The target is a head-tail adaptor protein from Sulfuricurvum sp.

Target sequence: MRHKIEFVTIGEIRGAMGGVSEGETHFDDARAEIKPISGGERFMSNQLFAEATSQIRCRFVAGITRKHKIKFGTRTFDILDVQNKEEKSVELFIVAKEIL

Starting nanobody, numbered sequentially along the chain: QVQLQESGGGLVQAGGSLRLSCAASGSIFNILVMGWYRQAPGKQRELVAHSYSYRAPEYADSVKGRFTISRDNAKNTVYLQMNSLKPEDTAVYYCNAILLTPGGTLYDYWGQGTQVTVSS

A model of the two together, with the target as the first chain:
């Protein structure tokens, strides 16, 4: 089952009083399949992927980087890896870490 | 399941070059990272380089500027170009890969290793 997700960027937002804070800026939307990742309990040779929680598949979206985050309702995900499925620019495969 | 096969090791004089290759075969779904580790006698296995599909390559400080990792995704093969070799680079070099299965399970795989010996 596919769900609506939002890609956002994190950046500085200047308030009316001149203060600076961080905020999210919309980048794009997609319909995605979200599935869990397991195997984190095994000691992995690469610590980056030991924290992976989710695999996400959606249509190709140009310009997605690890600076983006994924939003799904109230859930937020850090992007660990993005692959252009079969190098065809049709579908993205994303490995992500859910922020709790 | 998945097998990693290294090649390209051997004996070389200091200042020389070698190119290592590692091909992944078997039930490959999605390779997240491929890389090289090395182990000298009596020492712990240490990272040499990682090749990511989405990030810049990662290198141990001791090899930066001398070694270059690259990957041919069509062949599921990773390469390590080793230039300006030093006697302290002498070790067994192991290929490593992290894969994600269609069922969502992460696995890491290791090759059997290839000997690199750098004479002074």
């Amino acid at each position: 089952m596919r769900h609506k997700i939002e890609f956002v960027t994190i950046g500085e937002i200047r308030g009316a009083m001149g203060g600076v804070s961080e905020g999210e800026t919309h980048f794009d939307d997609a319909r995605a399949e979200i599935k869990p990742i397991s195997g984190g309990e095994r000691f992995m040779s690469n610590q980056l992927f030991a924290e992976a929680t989710s695999q996400i598949r959606c249509r190709f979206v140009a310009g997605i980087t690890r600076k983006h985050k994924i939003k799904f309702g109230t859930r937020t995900f850090d992007i660990l890896d993005v692959q252009n499925k079969e190098e065809k620019s049709v579908e993205l495969f994303i490995v992500a870490k859910e922020i709790l | 399941q998945v097998q990693l096969q290294e090649s390209g090791g051997g004996l070389v004089q200091a200042g020389g070059s070698l190119r290592l290759s590692c091909a992944a075969s078997g039930s490959i779904f999605n390779i997240l990272v491929m890389g090289w580790y090395r182990q000298a006698p009596g020492k712990q296995r240490e990272l040499v380089a990682h090749s990511y599909s989405y990030r810049a390559p990662e290198y141990a400080d001791s090899v930066k500027g001398r070694f270059t990792i690259s990957r041919d995704n069509a062949k599921n093969t990773v390469y390590l170009q080793m230039n300006s070799l030093k006697p302290e680079d002498t070790a067994v070099y192991y290929c490593n890969a992290i894969l994600l299965t269609p069922g969502g399970t992460l696995y890491d795989y290791w090759g059997q290793g290839t000997q690199v010996t750098v004479s002074s």

Every structure and every effect on binding described here is a computed prediction, not a measurement.

The first candidate changes R to Q at position 55, in the binder's CDR2. The arginine lies against the target's L48 and R66, close to the latter's positive charge, and hydrogen bonds to the backbone of L80. The predicted effect is a wash, so the starting design remains the running best. Glutamine removes the like-charge pairing and hydrogen bonds to R66, but gives up the other contacts, which may make it an even trade.

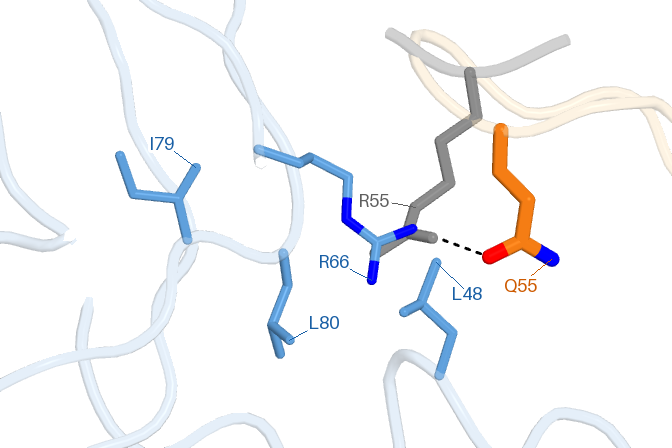
R to Q at position 55, with the old side chain in gray, the new one in orange and the target's L48, R66, I79 and L80 in blue. Throughout, dashed lines are the polar contacts of just the one model drawn; the description keeps to bonds found in a majority of the models.

Next come S to K at position 53 in CDR2 and Y to R at position 107 in CDR3. The serine hydrogen bonds to the target's Q83, and the tyrosine grazes its R42. This pair is likely a setback for binding and is dropped. Lysine rests against Q83 without the hydrogen bond, the new arginine brings positive charge near R42, and the binder's N96 and W110 lose touch with the target's S45. Either change could be responsible.

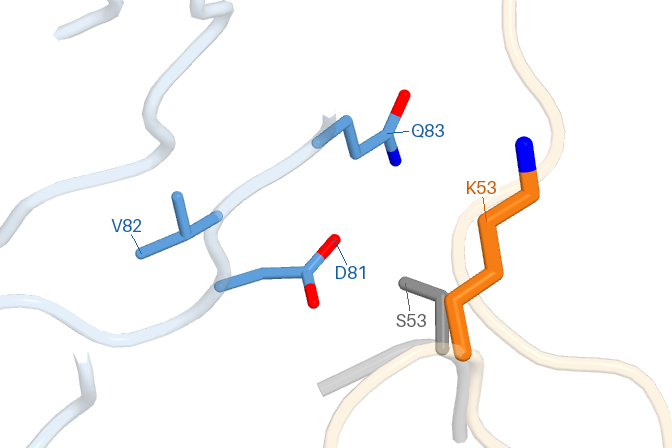
S to K at position 53, with the target's D81, V82 and Q83.

Y to F at position 54 removes a hydroxyl from CDR2. The tyrosine hydrogen bonds to the backbone of the target's T65 and leans on T65, R66 and V82. With this change, binding would probably improve, and it becomes the running best. Phenylalanine keeps those three neighbors, adds I79 and D81, and hydrogen bonds to D81 through its backbone. A plain ring seems to settle more fully into this partly hydrophobic patch.

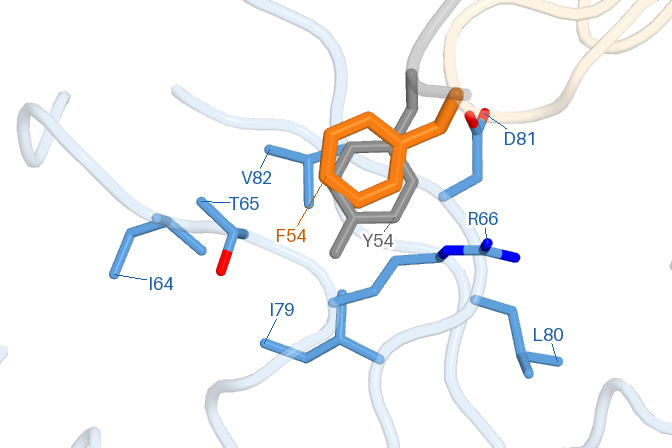
Y to F at position 54, among the target's T65, R66, I79, D81 and V82.

In CDR1, F to I at position 29 replaces a ring that touches the target's R57, K85 and F93, at a position whose backbone hydrogen bonds to K85. The expected effect on affinity is detrimental, and the phenylalanine stays. Of those partners, isoleucine reaches only F93. A shorter, branched side chain probably cannot span both that ring and the long stems of the two basic residues.

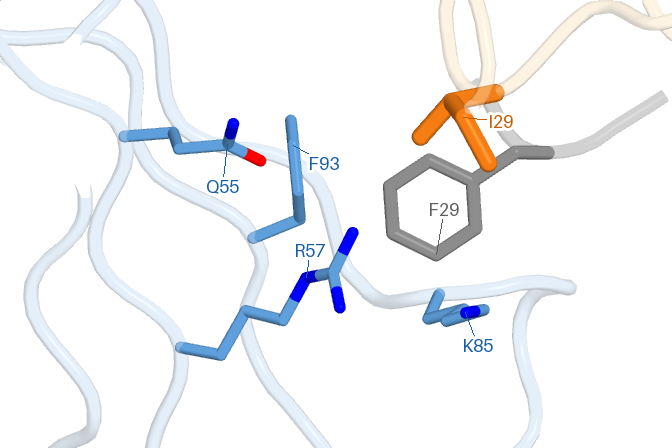
F to I at position 29, near the target's R57, K85 and F93.

L to M at position 106 alters a CDR3 residue that contacts the target's I37, G39, F43 and F49 and pairs backbone to backbone with S38. On this target it is a probable wash, and leucine is retained. Methionine holds on to I37 and F49 and finds M44, though the other contacts go. The site appears to accept either flexible hydrophobic side chain.

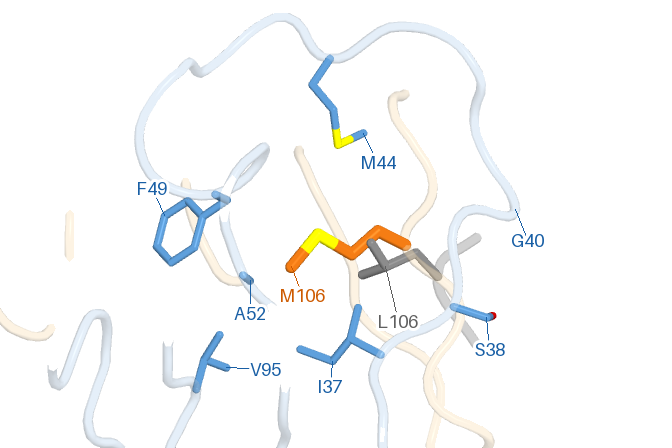
L to M at position 106, with the target's I37, S38, M44 and F49.

The following candidate changes L to W at position 100, where the CDR3 leucine nestles against the target's I37, Q55 and F93. It is likely a major setback and goes no further. The complex can no longer be placed with confidence, so there are no new contacts to read. Tryptophan may simply be too bulky for the space.

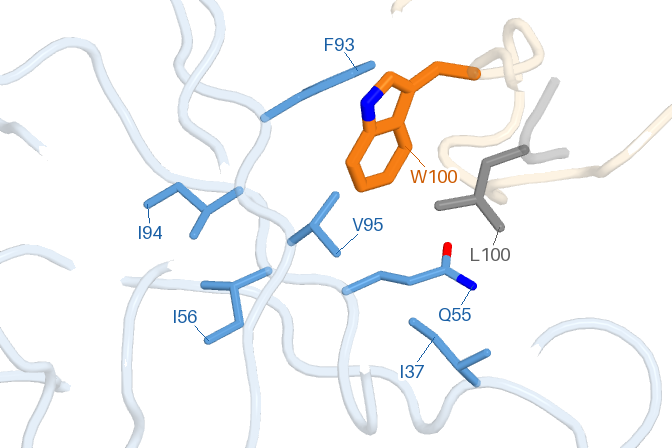
L to W at position 100, beside the target's I37, Q55 and F93.

Y to Q at position 52 in CDR2 arrives with D to Y at position 108 in CDR3. The tyrosine hydrogen bonds to the target's N46 and touches L48, while the aspartate forms a salt bridge with R42 and touches F43. If both changes were made, binding would probably be badly compromised, so neither is kept. No reliable binding arrangement emerges. Losing the salt bridge is a plausible cause, but the two changes cannot be separated.

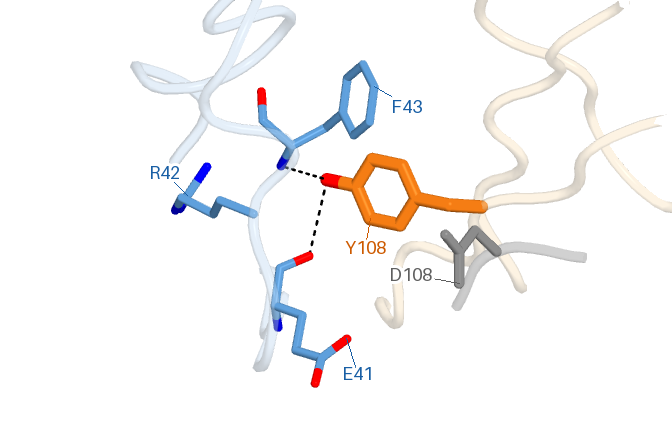
D to Y at position 108, near the target's E41, R42 and F43.

Two CDR3 changes follow, L to I at position 100 and G to A at position 104. The leucine touches the target's I37, Q55 and F93, and the glycine makes a backbone hydrogen bond with S38. The predicted effect on affinity is beneficial, and both join F54 in the running best. Isoleucine keeps I37 and Q55 but loses F93, while alanine preserves the S38 bond and adds contact with I37 and Q55. Together they may fill this surface more snugly, though neither can claim the gain alone.

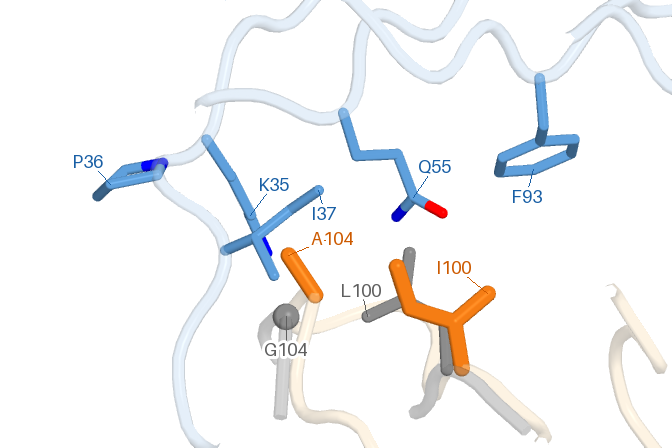
L to I at position 100 and G to A at position 104, around the target's I37, Q55 and F93.

The next candidate combines Y to S at position 52 with G to S at position 103 in CDR3. The tyrosine still engages the target's N46 and L48, and the glycine only brushes K35 and P36. The pair is a probable wash and is left behind. The binder's S52 makes no lasting contact, and its S103 just skims K35. Either the tyrosine is dispensable or its loss is offset, perhaps by the binder's F54 gaining contact with the target's I79 and L80.

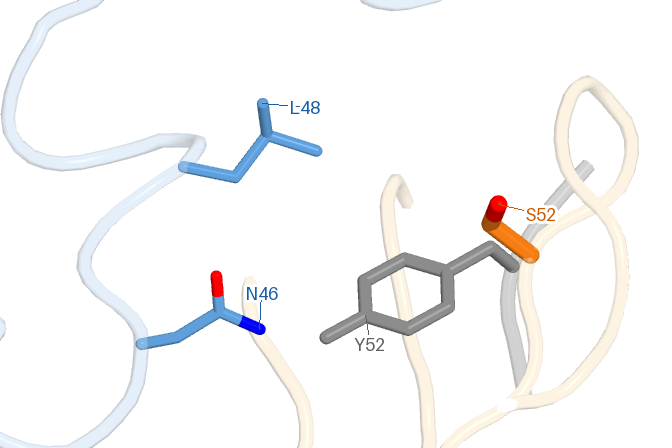
Y to S at position 52, with the target's N46 and L48.

Back in CDR2 are S to M at position 53 and R to I at position 55. The serine hydrogen bonds to the target's Q83, and the arginine now bonds to Q47 while remaining near R66. These changes likely make no real difference to binding, and the running best stands. Methionine lies against Q83 and isoleucine against R66. Nonpolar contact and relief from like charge may compensate for the two residues' lost hydrogen bonds.

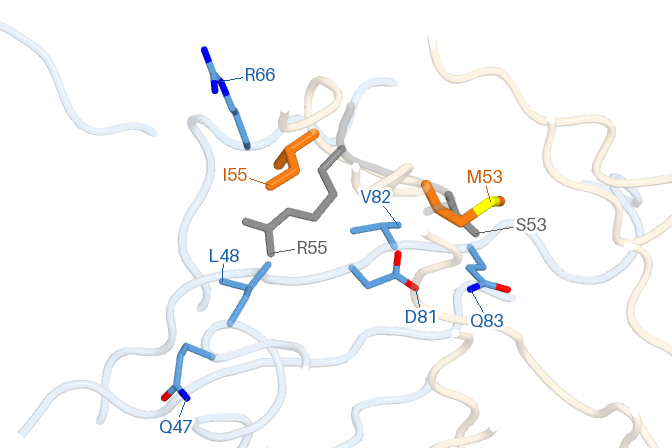
S to M at position 53 and R to I at position 55, with the target's Q47, R66 and Q83.

R to V at position 55 is paired with T to I at position 101 in CDR3. The arginine engages the target's Q47, and the threonine's backbone hydrogen bonds to the target's Q55. With these changes, binding would probably suffer greatly, and both are discarded. Valine hardly reaches R66, the new isoleucine has no consistent contact, and the binder's neighboring I100 loses the target's Q55. Since position 55 has tolerated other residues, a disturbed CDR3 is the likelier cause, although unproven.

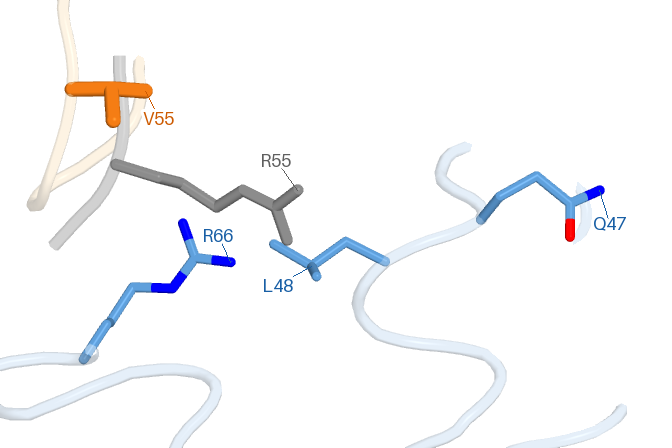
R to V at position 55, near the target's Q47, L48 and R66.

Another candidate makes L to F at position 32 in CDR1 and Y to R at position 52. The leucine touches the target's F49, Q83 and V95, and the tyrosine its N46 and L48. The expected effect on affinity is strongly detrimental, and the pair is dropped. Phenylalanine spreads across F49, A52, L80, D81 and V95, but arginine loses N46 and scarcely meets L48. Broader contact at one position evidently does not ensure a better prediction overall.

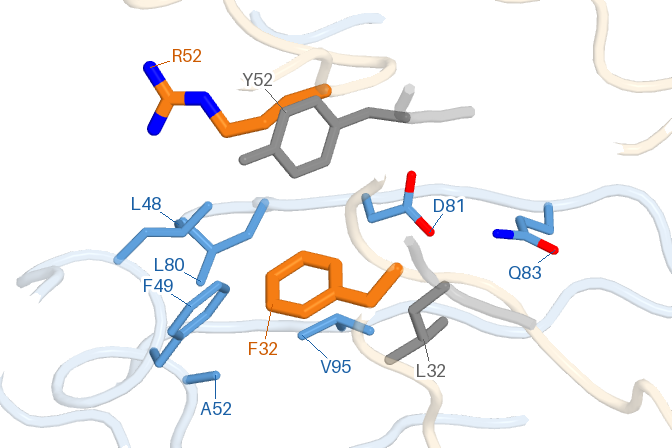
L to F at position 32 and Y to R at position 52, with the target's L48, F49, L80, D81 and V95.

F to M at position 54 comes with E to S at position 58, both in CDR2. The ring contacts the target's T65, R66, D81 and V82, and the glutamate lightly brushes Q47. This is a probable wash, so the running best is unchanged. Methionine retains only V82, and serine makes no stable contact. The contacts do not explain why so little is lost, but position 54 may not strictly need a ring.

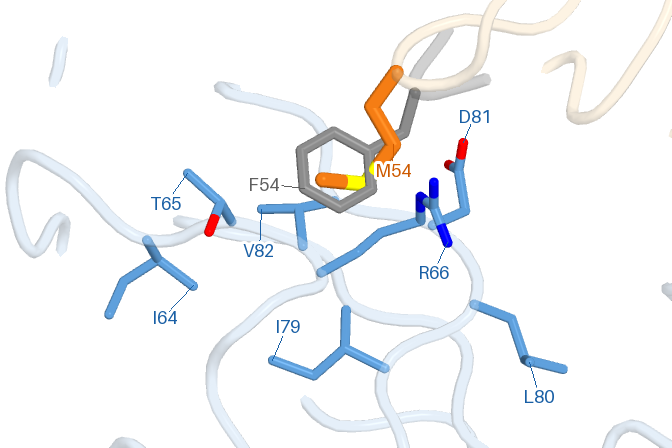
F to M at position 54, among the target's T65, R66, D81 and V82.

R to D at position 55 reverses the charge of a residue that bonds to the target's Q47 and sits near its R66. The change is likely neutral for binding and is not carried forward. Aspartate forms a salt bridge with R66 but gives up Q47, and the binder's L106 loses the target's G39 and F49. Those losses may cancel the gain, or the salt bridge may be worth little when it competes with water.

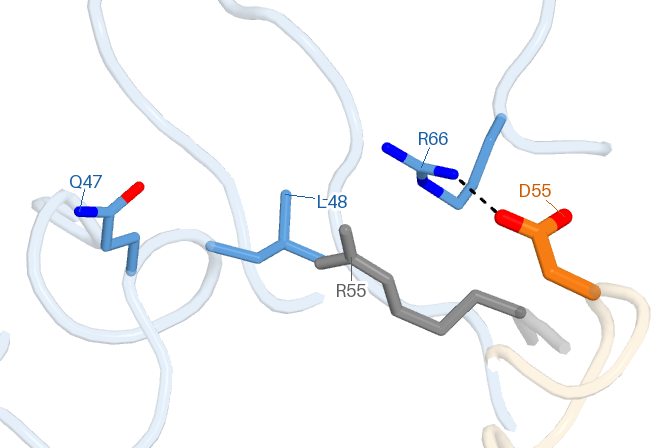
R to D at position 55, with the target's Q47, L48 and R66.

G to T at position 103 adds a side chain where CDR3 only grazes the target's K35 and P36. If it were made, binding would probably be improved, and this candidate becomes the running best. Threonine itself merely skims K35, so direct contact does not explain the gain. It may restrict the loop and adjust how the binder sits: the binder's L32, V33 and Y37 gain contacts with the target's D81, N46 and S45, respectively, while its S53 and I98 lose some.

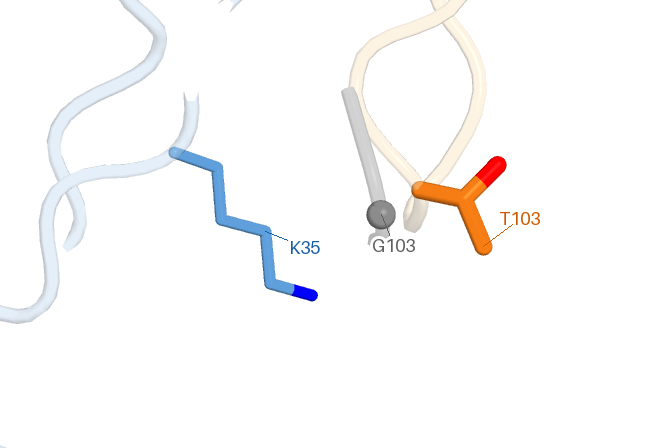
G to T at position 103, beside the target's K35.

Y to R at position 52 is now tried alone. The tyrosine hydrogen bonds to the target's N46 and rests on L48 and F49. The predicted effect on affinity is severely detrimental, so tyrosine stays. Arginine finds no lasting partner, and the binder's V33 also loses N46. Because serine was tolerated here, albeit alongside another change, the trouble is probably a long, charged side chain beside a hydrophobic patch, more than the missing ring. This change could also account for the earlier setback alongside F32.

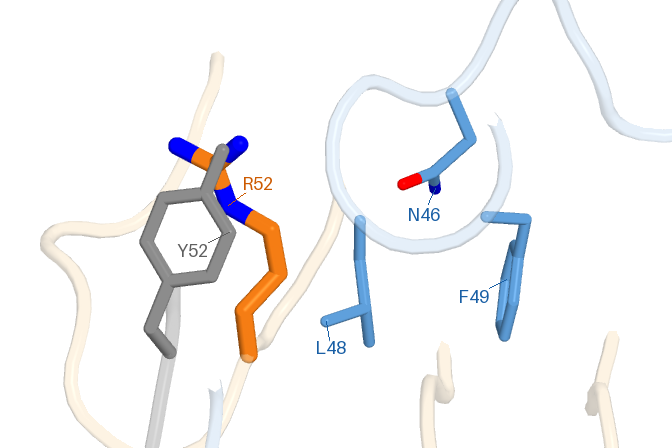
Y to R at position 52, with the target's N46, L48 and F49.

F to A at position 29 removes the CDR1 ring, which here lies against the target's K85 and F93. It is a probable impairment of binding and is not kept. Alanine makes only glancing contact with Q83, K85 and E86, and the binder's D108 loses its hydrogen bonds to the target's S45. Like isoleucine, it seems too small to cover the same surface.

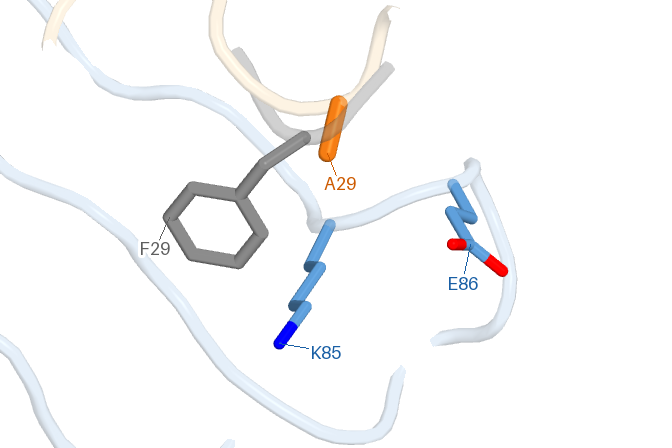
F to A at position 29, with the old binder laid onto the new pose near the target's K85 and E86.

The best design overall carries Y to F at position 54, L to I at position 100, G to T at position 103 and G to A at position 104. It is predicted to bind far better than the starting nanobody, with a confidently modelled interface.

Final sequence: QVQLQESGGGLVQAGGSLRLSCAASGSIFNILVMGWYRQAPGKQRELVAHSYSFRAPEYADSVKGRFTISRDNAKNTVYLQMNSLKPEDTAVYYCNAILITPTATLYDYWGQGTQVTVSS

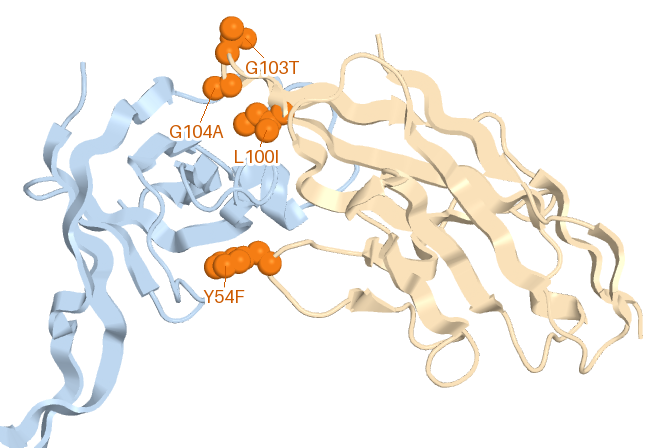
The final complex, with the target in pale blue, the binder in pale orange and the side chains that differ from the start as orange spheres.

Against this target, the predictions favor well-fitted hydrophobic side chains. They prefer a large ring at binder position 29, against the target's K85 and F93, and phenylalanine over tyrosine at 54, in the patch around I79 and V82, where methionine may also serve. In CDR3 they favor isoleucine at 100 together with alanine at 104 against the target's I37 and Q55, threonine at 103, and leucine or methionine at 106.

Polar contacts complete the modelled interface. The binder's CDR3 backbone pairs with the target's S38, its Y37, N96 and D108 hydrogen bond to S45, and its H50 and Y52 to N46, although most of these were never tested individually. Position 55 is permissive, and even a salt bridge there brings no predicted gain.

The predictions argue most strongly against tryptophan at 100 and arginine at 52, and also against shrinking position 29. Combinations that replace the binder's T101 or D108, or add positive charge at 53 and 107, deserve caution too, though the blame there cannot be assigned to one change.